The target is the DUF1330 domain-containing protein from Kibdelosporangium.

Target sequence: MSAYLLVEAKVRDESAVPAYNVLAARSIAQYDGRYLVRGASAEAENGEPLPSDQVVGVIEFPSMARLKQWHRSPEYAEAMAVRDRAVDVRLLFVDGNV

Starting binder, the first parent: NPYYTKEEVKEKVDEIAKDAKDKRSKTIAEAYLEGILEGLEEGRFTKKEVNKILKDLKETLEELKNQ

A model of the two together, with the target as the first chain:
């Protein structure tokens, strides 16, 4: 049953974003993830709106176990070396087997 | 010409990363190069923008040396 990585990202430094995107996408592909939504704006129906400078991503993995393997992987660790300069990010791991 | 060529970007990345001997630094420099080249193919990243990205690569590699 699929699992989903939900991403809320705000650019911190444009200069680091290209490298982070390359490293992150490579790591995701290595663990059989695929982007369903890549860097899109989103509307809030109620509550606090998503700030206009934030984007969302949705990545599907084959399972929660595979998603978590990706998250602790050496490949994603390389992306994390650049991540904090590039983006402020919130990652949510959602099990599609609900 | 407001854009570097692919060869010019590769030369600049190679010069910045010339002393990077470890796998981690090489992987990061290659990701910067790939990210810049992808943007150039999409008609993005003037020379000014590429220079900012290259400066960030320098700073990133220097931080890795201090670990």
């Amino acid at each position: 049953m699929s699992a989903y990585l939900l991403v809320e990202a705000k650019v911190r430094d444009e200069s680091a974003v290209p490298a982070y995107n390359v490293l992150a996408a490579r790591s995701i592909a290595q663990y059989d993830g695929r982007y369903l939504v890549r860097g899109a704006s989103a509307e809030a129906e109620n509550g606090e709106p998503l700030p206009s400078d934030q984007v969302v991503g949705v990545i599907e993995f084959p399972s929660m176990a595979r998603l978590k393997q990706w998250h602790r992987s050496p490949e994603y660790a390389e992306a994390m070396a650049v991540r904090d300069r590039a983006v402020d990010v919130r990652l949510l791991f959602v099990d599609g087997n609900v | 010409n407001p854009y570097y060529t692919k060869e010019e970007v590769k030369e600049k990345v190679d010069e910045i990363a010339k002393d990077a001997k470890d796998k981690r630094s090489k992987t990061i420099a290659e990701a910067y190069l790939e990210g810049i080249l992808e943007g150039l193919e999409e008609g993005r990243f003037t020379k000014k923008e590429v220079n900012k990205i290259l400066k960030d690569l320098k700073e990133t590699l220097e931080e890795l040396k201090n670990q």

Every structure and every outcome below is a computer estimate drawn from predicted interfaces; none of it has been measured in a laboratory.

## Trial 1: positions 32, 35 and 45

What happens when the parent takes three changes at once: Y to I at position 32 and G to L at position 35, both in helix 2, and F to L at position 45, in the loop that follows?

Prediction: the variant ranks far worse, and the parent stays. In the parent, the binder's Y32 rests against the target's A19, F45 covers P18, and G35 only grazes P18 and V22. The variant has no reliably placed interface to compare. Two aromatic rings are lost and a bulky side chain replaces a bare glycine, so a poorer fit is a reasonable inference, but the trial cannot say which change matters most.

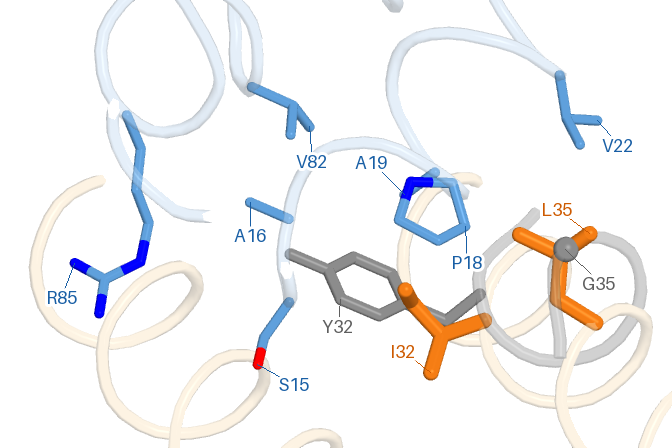
Y32I and G35L on the binder, near the target's A19, P18 and V22; the old side chains are gray, the new ones orange and the target's residues blue. Here and below, any dashes link polar atoms that lie close in one sampled model; only those that persist from model to model count as bonds in the text.

## Trial 2: positions 34 and 53

How does the parent respond to E to D at position 34, in helix 2, together with I to N at position 53, in helix 3?

Prediction: a large loss, so neither change is kept. The parent's E34 lies against the target's V22 and forms a salt bridge with R26, while I53 sits on S15. The model does not settle on a trustworthy pose for the variant. D keeps the negative charge but is shorter, and N is polar where I was greasy; either could plausibly weaken the contact, and the two are not separated here.

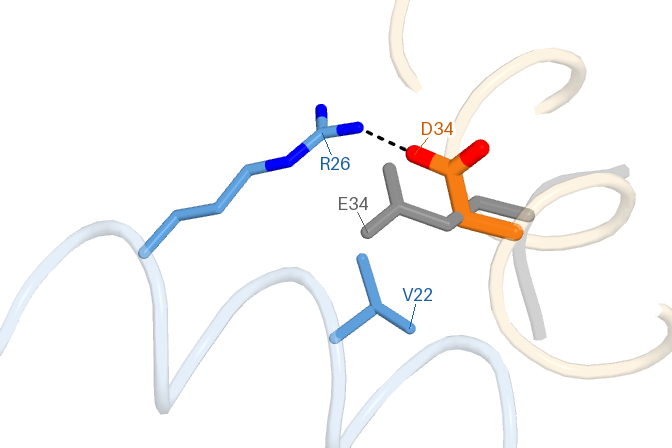
E34D on the binder, with the target's V22 and R26.

## Trial 3: position 28

What does a single change in helix 2, I to M at position 28, do to the parent?

Prediction: the variant ranks far worse, and I28 stays. In the parent this side chain makes only glancing contact with the target's L23 and A81, and the variant's own contacts cannot be read with confidence. Both residues are hydrophobic, so polarity is not the answer. The longer, more flexible M may fit less well, but the contacts do not really explain so large a drop.

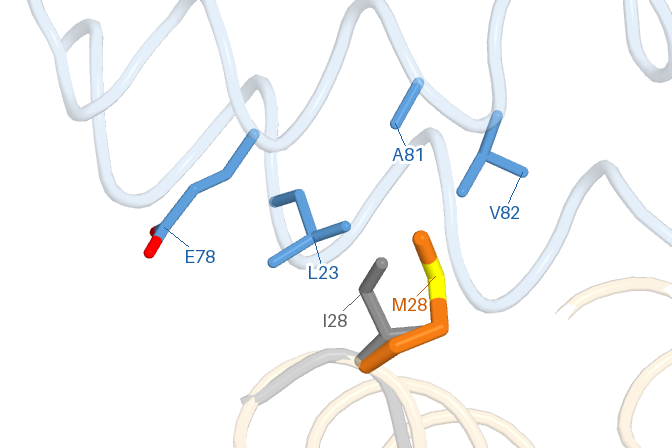
I28M on the binder, laid onto the earlier design's pose, with the target's L23, E78, A81 and V82.

## Trial 4: positions 30 and 31

Suppose two neighbours in helix 2 both become V: E to V at position 30 and A to V at position 31. Where does the variant rank?

Prediction: far below the parent, which is carried forward unchanged. The parent's A31 nestles among the target's A19, V22 and L23, and E30 has a slight contact with R26. No dependable interface is predicted for the variant. V is bulkier than A, so crowding at position 31 is a fair inference, though the lost charge at position 30 could also contribute.

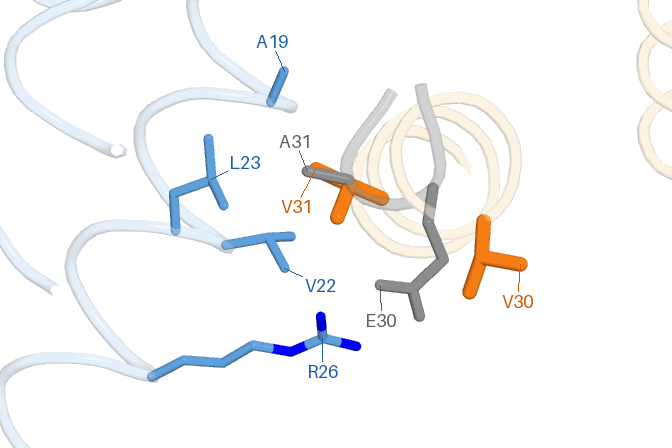
A31V and E30V on the binder, with the target's A19, V22, L23 and R26.

## Trial 5: positions 27, 53 and 63

What is the effect of T to K at position 27, in helix 2, combined with I to W at position 53 and E to R at position 63, both in helix 3?

Prediction: strongly negative, and the parent holds its place. Its T27 touches the target's E78, I53 covers S15, and E63 forms a salt bridge with R85. The variant's contacts are too uncertain to list. R at position 63 would set positive charge near the positive R85, a likely penalty, but the other two changes may share the blame.

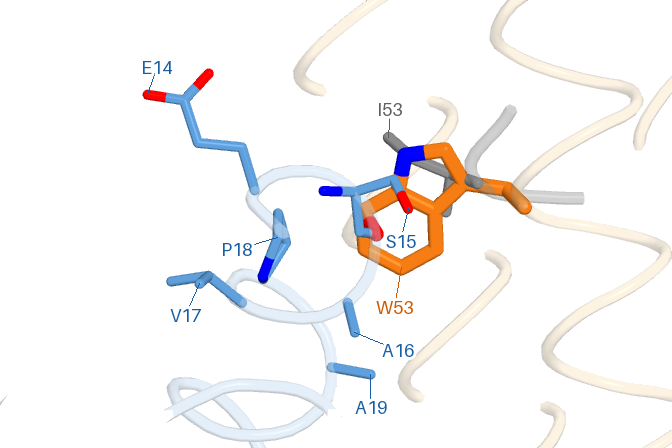
I53W on the binder, with the target's E14, S15, A16, V17, P18 and A19.

## Trial 6: positions 27, 31 and 53

And if the parent instead takes T to V at position 27, A to W at position 31 and I to H at position 53?

Prediction: the variant ranks far worse, so all three changes are dropped. The parent's T27 lies against the target's E78, A31 against A19, V22 and L23, and I53 against S15. Again the variant lacks a pose firm enough to interpret. W is far larger than A, which suggests a clash with a site that holds a small side chain, but the trial does not isolate that change.

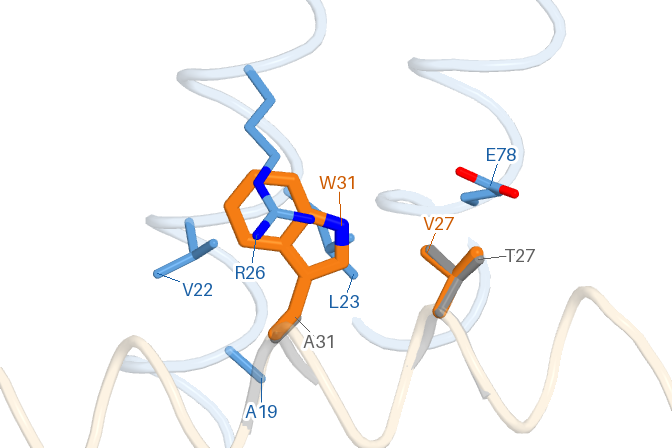
A31W and T27V on the binder, laid onto the earlier design's pose, with the target's A19, V22, L23, R26 and E78.

## Trial 7: positions 52 and 56

How does the parent fare with two changes in helix 3, K to L at position 52 and D to N at position 56?

Prediction: the variant ranks better and becomes the new parent. Before, D56 touches the target's S15 and A16 and forms a salt bridge with R85, but its negative charge also sits close to D13, which is negative too. N56 gives up the salt bridge, keeps S15 and A16, and hydrogen-bonds to D13. Position 52 has only a light contact with S15 before and after. Relief of the repulsion at D13 is a likely reason, though the two changes arrive together.

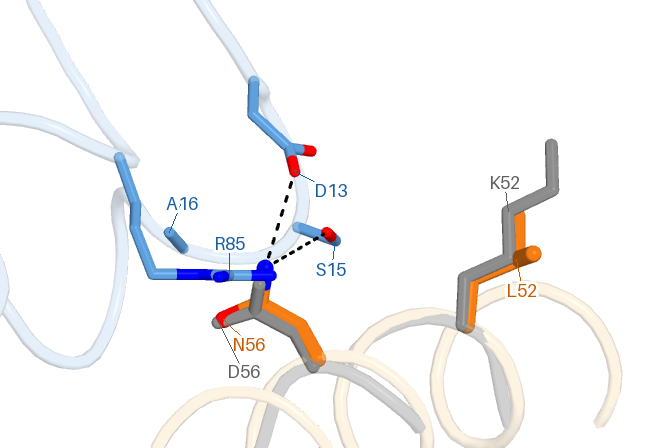
D56N and K52L on the binder, with the target's D13, S15, A16 and R85.

## Trial 8: position 30

What does E to S at position 30, made alone, do to the new parent?

Prediction: a gain, and S30 is carried forward. E30 has no lasting contact with the target in this parent, whereas S30 hydrogen-bonds to R26. Charge alone would favour E beside R, so the inference must be modest: the small polar side chain seems to suit this spot better.

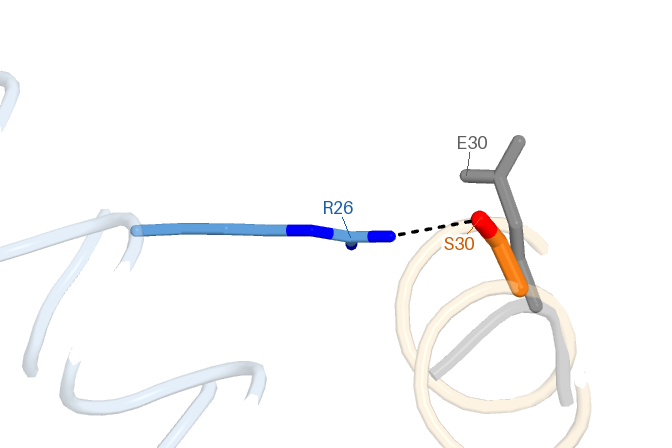
E30S on the binder, with the target's R26.

## Trial 9: positions 56 and 59

What follows when position 56 goes from N back to D, while position 59, also in helix 3, goes from E to R?

Prediction: the variant ranks far worse, and the parent keeps N56 and E59. There, N56 hydrogen-bonds to the target's D13 and lies on S15 and A16, while E59 forms a salt bridge with R85. The variant yields no interface that can be trusted. Both changes place like charges near each other, D56 by D13 and R59 by R85, so repulsion is the natural inference; how much each contributes is unknown.

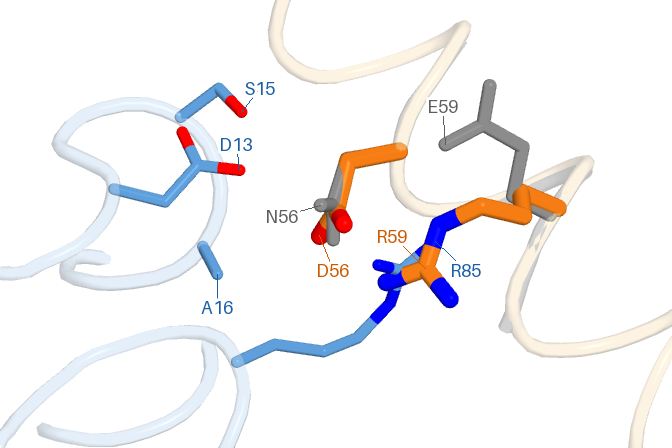
N56D and E59R on the binder, laid onto the earlier design's pose, with the target's D13, S15, A16 and R85.

## Trial 10: position 60

Can position 60, in helix 3, go from T to W?

Prediction: the effect is strongly negative, and T60 stays. In this parent T60 has only slight contact with the target's V82 and R85, and the variant's contacts cannot be read reliably. Since this is the only change, the loss belongs to it. The much larger side chain probably does not fit here.

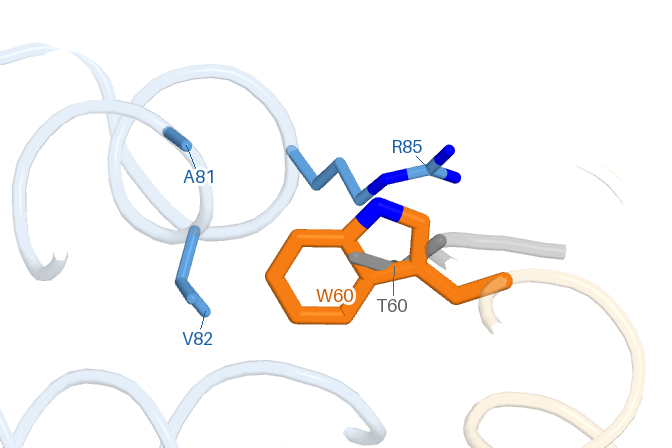
T60W on the binder, with the target's A81, V82 and R85.

## Trial 11: positions 24, 49 and 63

What do three changes do together: R to K at position 24, in helix 2, with E to K at position 49 and E to Q at position 63, both in helix 3?

Prediction: the variant ranks better and becomes the parent. E49 has no steady partner, while K49 forms a salt bridge with the target's E14. At position 63, a salt bridge with R85 gives way to a hydrogen bond. K24 still only skims E78 and A81, and the unchanged I28 now reaches V82. The new pairing of opposite charges at E14 is the clearest candidate for the gain, but no trial tests it alone.

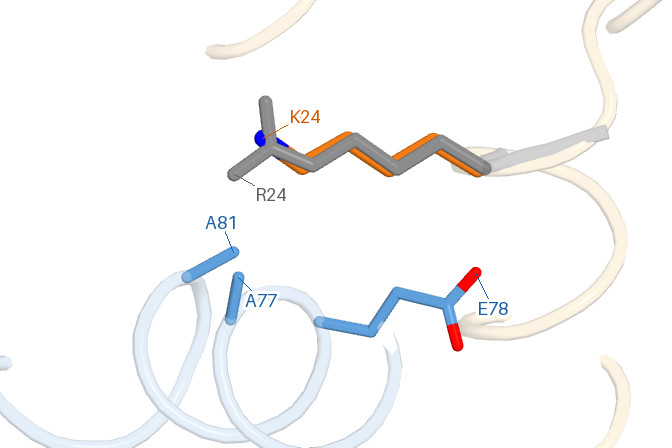
R24K on the binder, with the target's A77, E78 and A81.

## Trial 12: positions 31, 34 and 56

Where does the variant land with A to M at position 31, E to D at position 34 and N to S at position 56?

Prediction: far below the parent, which remains as it is. The parent's A31 sits on the target's A19, V22 and L23; E34 touches V22 and forms a salt bridge with R26; N56 hydrogen-bonds to D13 and covers S15 and A16. None of this can be followed into the variant, whose pose is uncertain. A larger side chain at 31 and shorter ones at 34 and 56 may each cost something, but the trial cannot divide the loss.

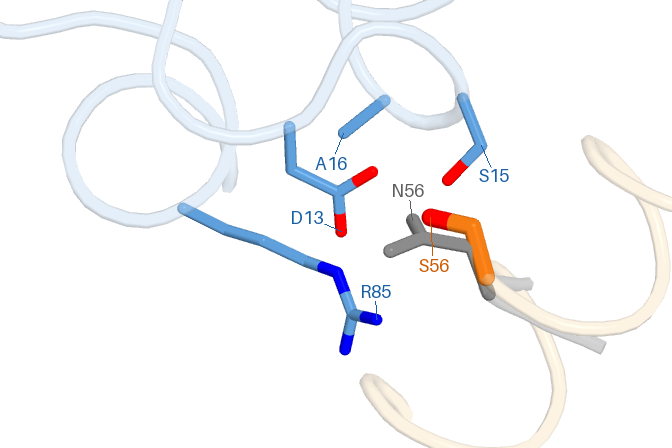
N56S on the binder, with the target's D13, S15, A16 and R85.

## Trial 13: positions 27, 46 and 56

How does the parent respond to T to A at position 27, T to S at position 46, in the loop, and N to Y at position 56?

Prediction: a gain, and all three changes enter the parent. Y56 keeps the hydrogen bond to the target's D13 and spreads over D13, S15, A16 and R85. A27 still touches E78, and its backbone now hydrogen-bonds to R26. Position 46 has no steady contact either way. Some contacts elsewhere disappear, including Q63 with R85 and I28 with V82. The broader surface of Y56 may outweigh them, although the changes are not tested separately.

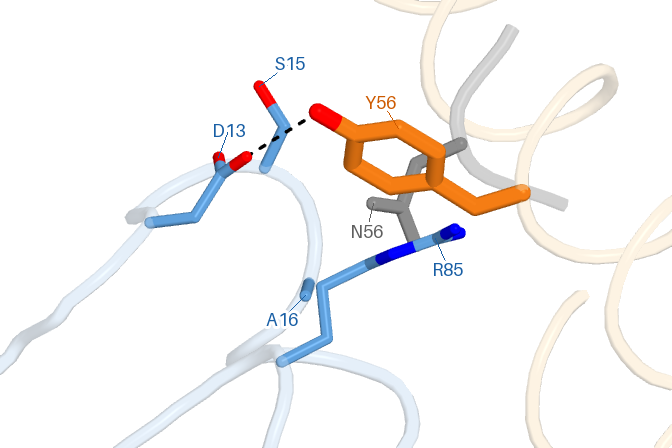
N56Y on the binder, with the target's D13, S15, A16 and R85.

## Trial 14: positions 30, 32 and 56

What if position 30 goes from S to Y, position 32 from Y to F, and position 56 from Y back to N?

Prediction: the variant ranks far worse, and the parent is kept. Y30 loses the hydrogen bond that S30 makes to the target's R26, and the backbone bond from A27 to R26 goes too. F32 stays on A19 and adds V82. N56 hydrogen-bonds to D13, S15 and R85 but no longer covers D13 and R85. The weakened hold on R26 is a plausible cause, with no single change shown to be responsible.

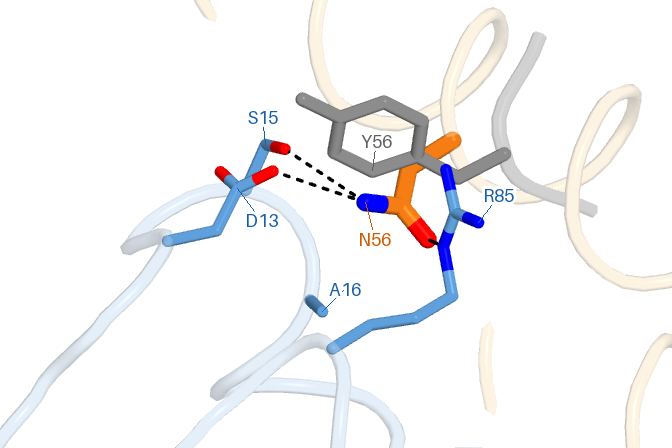
Y56N on the binder, with the target's D13, S15, A16 and R85.

## Trial 15: position 30

What does returning position 30 from S to E, and nothing else, do in the current parent?

Prediction: a large loss, so S30 stays. E30 merely grazes the target's R26, where S30 hydrogen-bonds to it, and the backbone bond from A27 to R26 also vanishes. Y32 gains contact with V82, which evidently does not compensate. As a lone change, this mirrors Trial 8: the opposite charge of E does not secure R26 from this position.

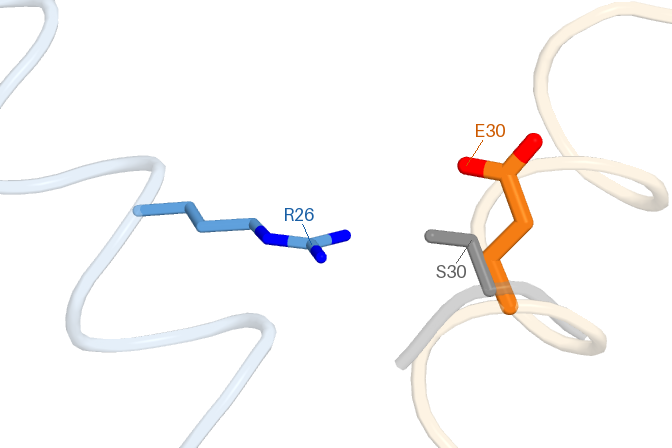
S30E on the binder, with the target's R26.

## Trial 16: position 27

Does the parent tolerate A to P at position 27?

Prediction: the variant ranks worse, and A27 is retained. The listed contacts are the same before and after: a backbone hydrogen bond to the target's R26 and contact with E78. They therefore do not explain the loss. P often disturbs helices, which may matter here, but that is general chemistry and not something the contacts show.

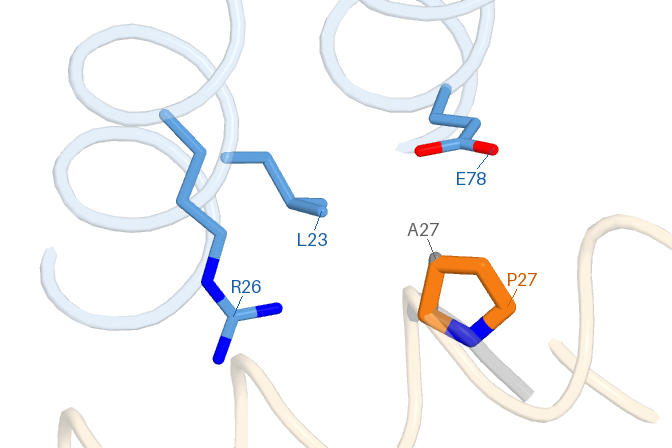
A27P on the binder, with the target's L23, R26 and E78.

## The best design

The best design is the parent set in Trial 13, predicted to rank far better than the starting binder. It carries R24K, T27A, E30S, T46S, E49K, K52L, D56Y and E63Q.

Best design: NPYYTKEEVKEKVDEIAKDAKDKKSKAIASAYLEGILEGLEEGRFSKKKVNLILKYLKETLEQLKNQ

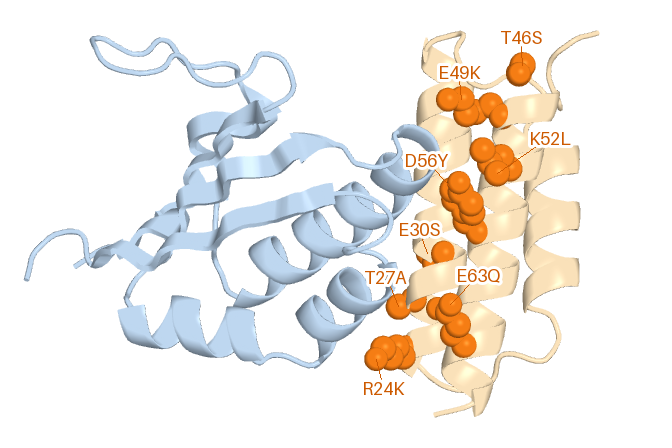
The whole final complex, with the target in pale blue, the binder in pale orange and the side chains that differ from the start as orange spheres.

## What this target wants from a binder

The predictions favor a small side chain at position 31, against the target's V22 and L23. V, W and M there all rank far worse, though always alongside other changes. Beside it, the models keep an aromatic Y32 on A19 and F45 on P18.

The target's R26 is best served by E34, with its salt bridge, and by S30. The case for S over E at position 30 is the firmest, because single changes in both directions agree. Shortening E34 to D appears only in losing combinations. At position 27 the small A is favored and P is not.

In helix 3, the predictions favor hydrophobic I53 and L52 on S15, K49 opposite the negative E14, and E59 opposite the positive R85. Position 56 should avoid a negative charge near D13; N, and then Y, come in with improved variants, while S appears only in a losing one. R at positions 59 or 63, close to R85, also appears only in losing combinations.

Finally, light contact does not mean freedom to change. I28 and T60 touch the target only slightly when tested, yet I28M and T60W, each made alone, are predicted to cost a great deal.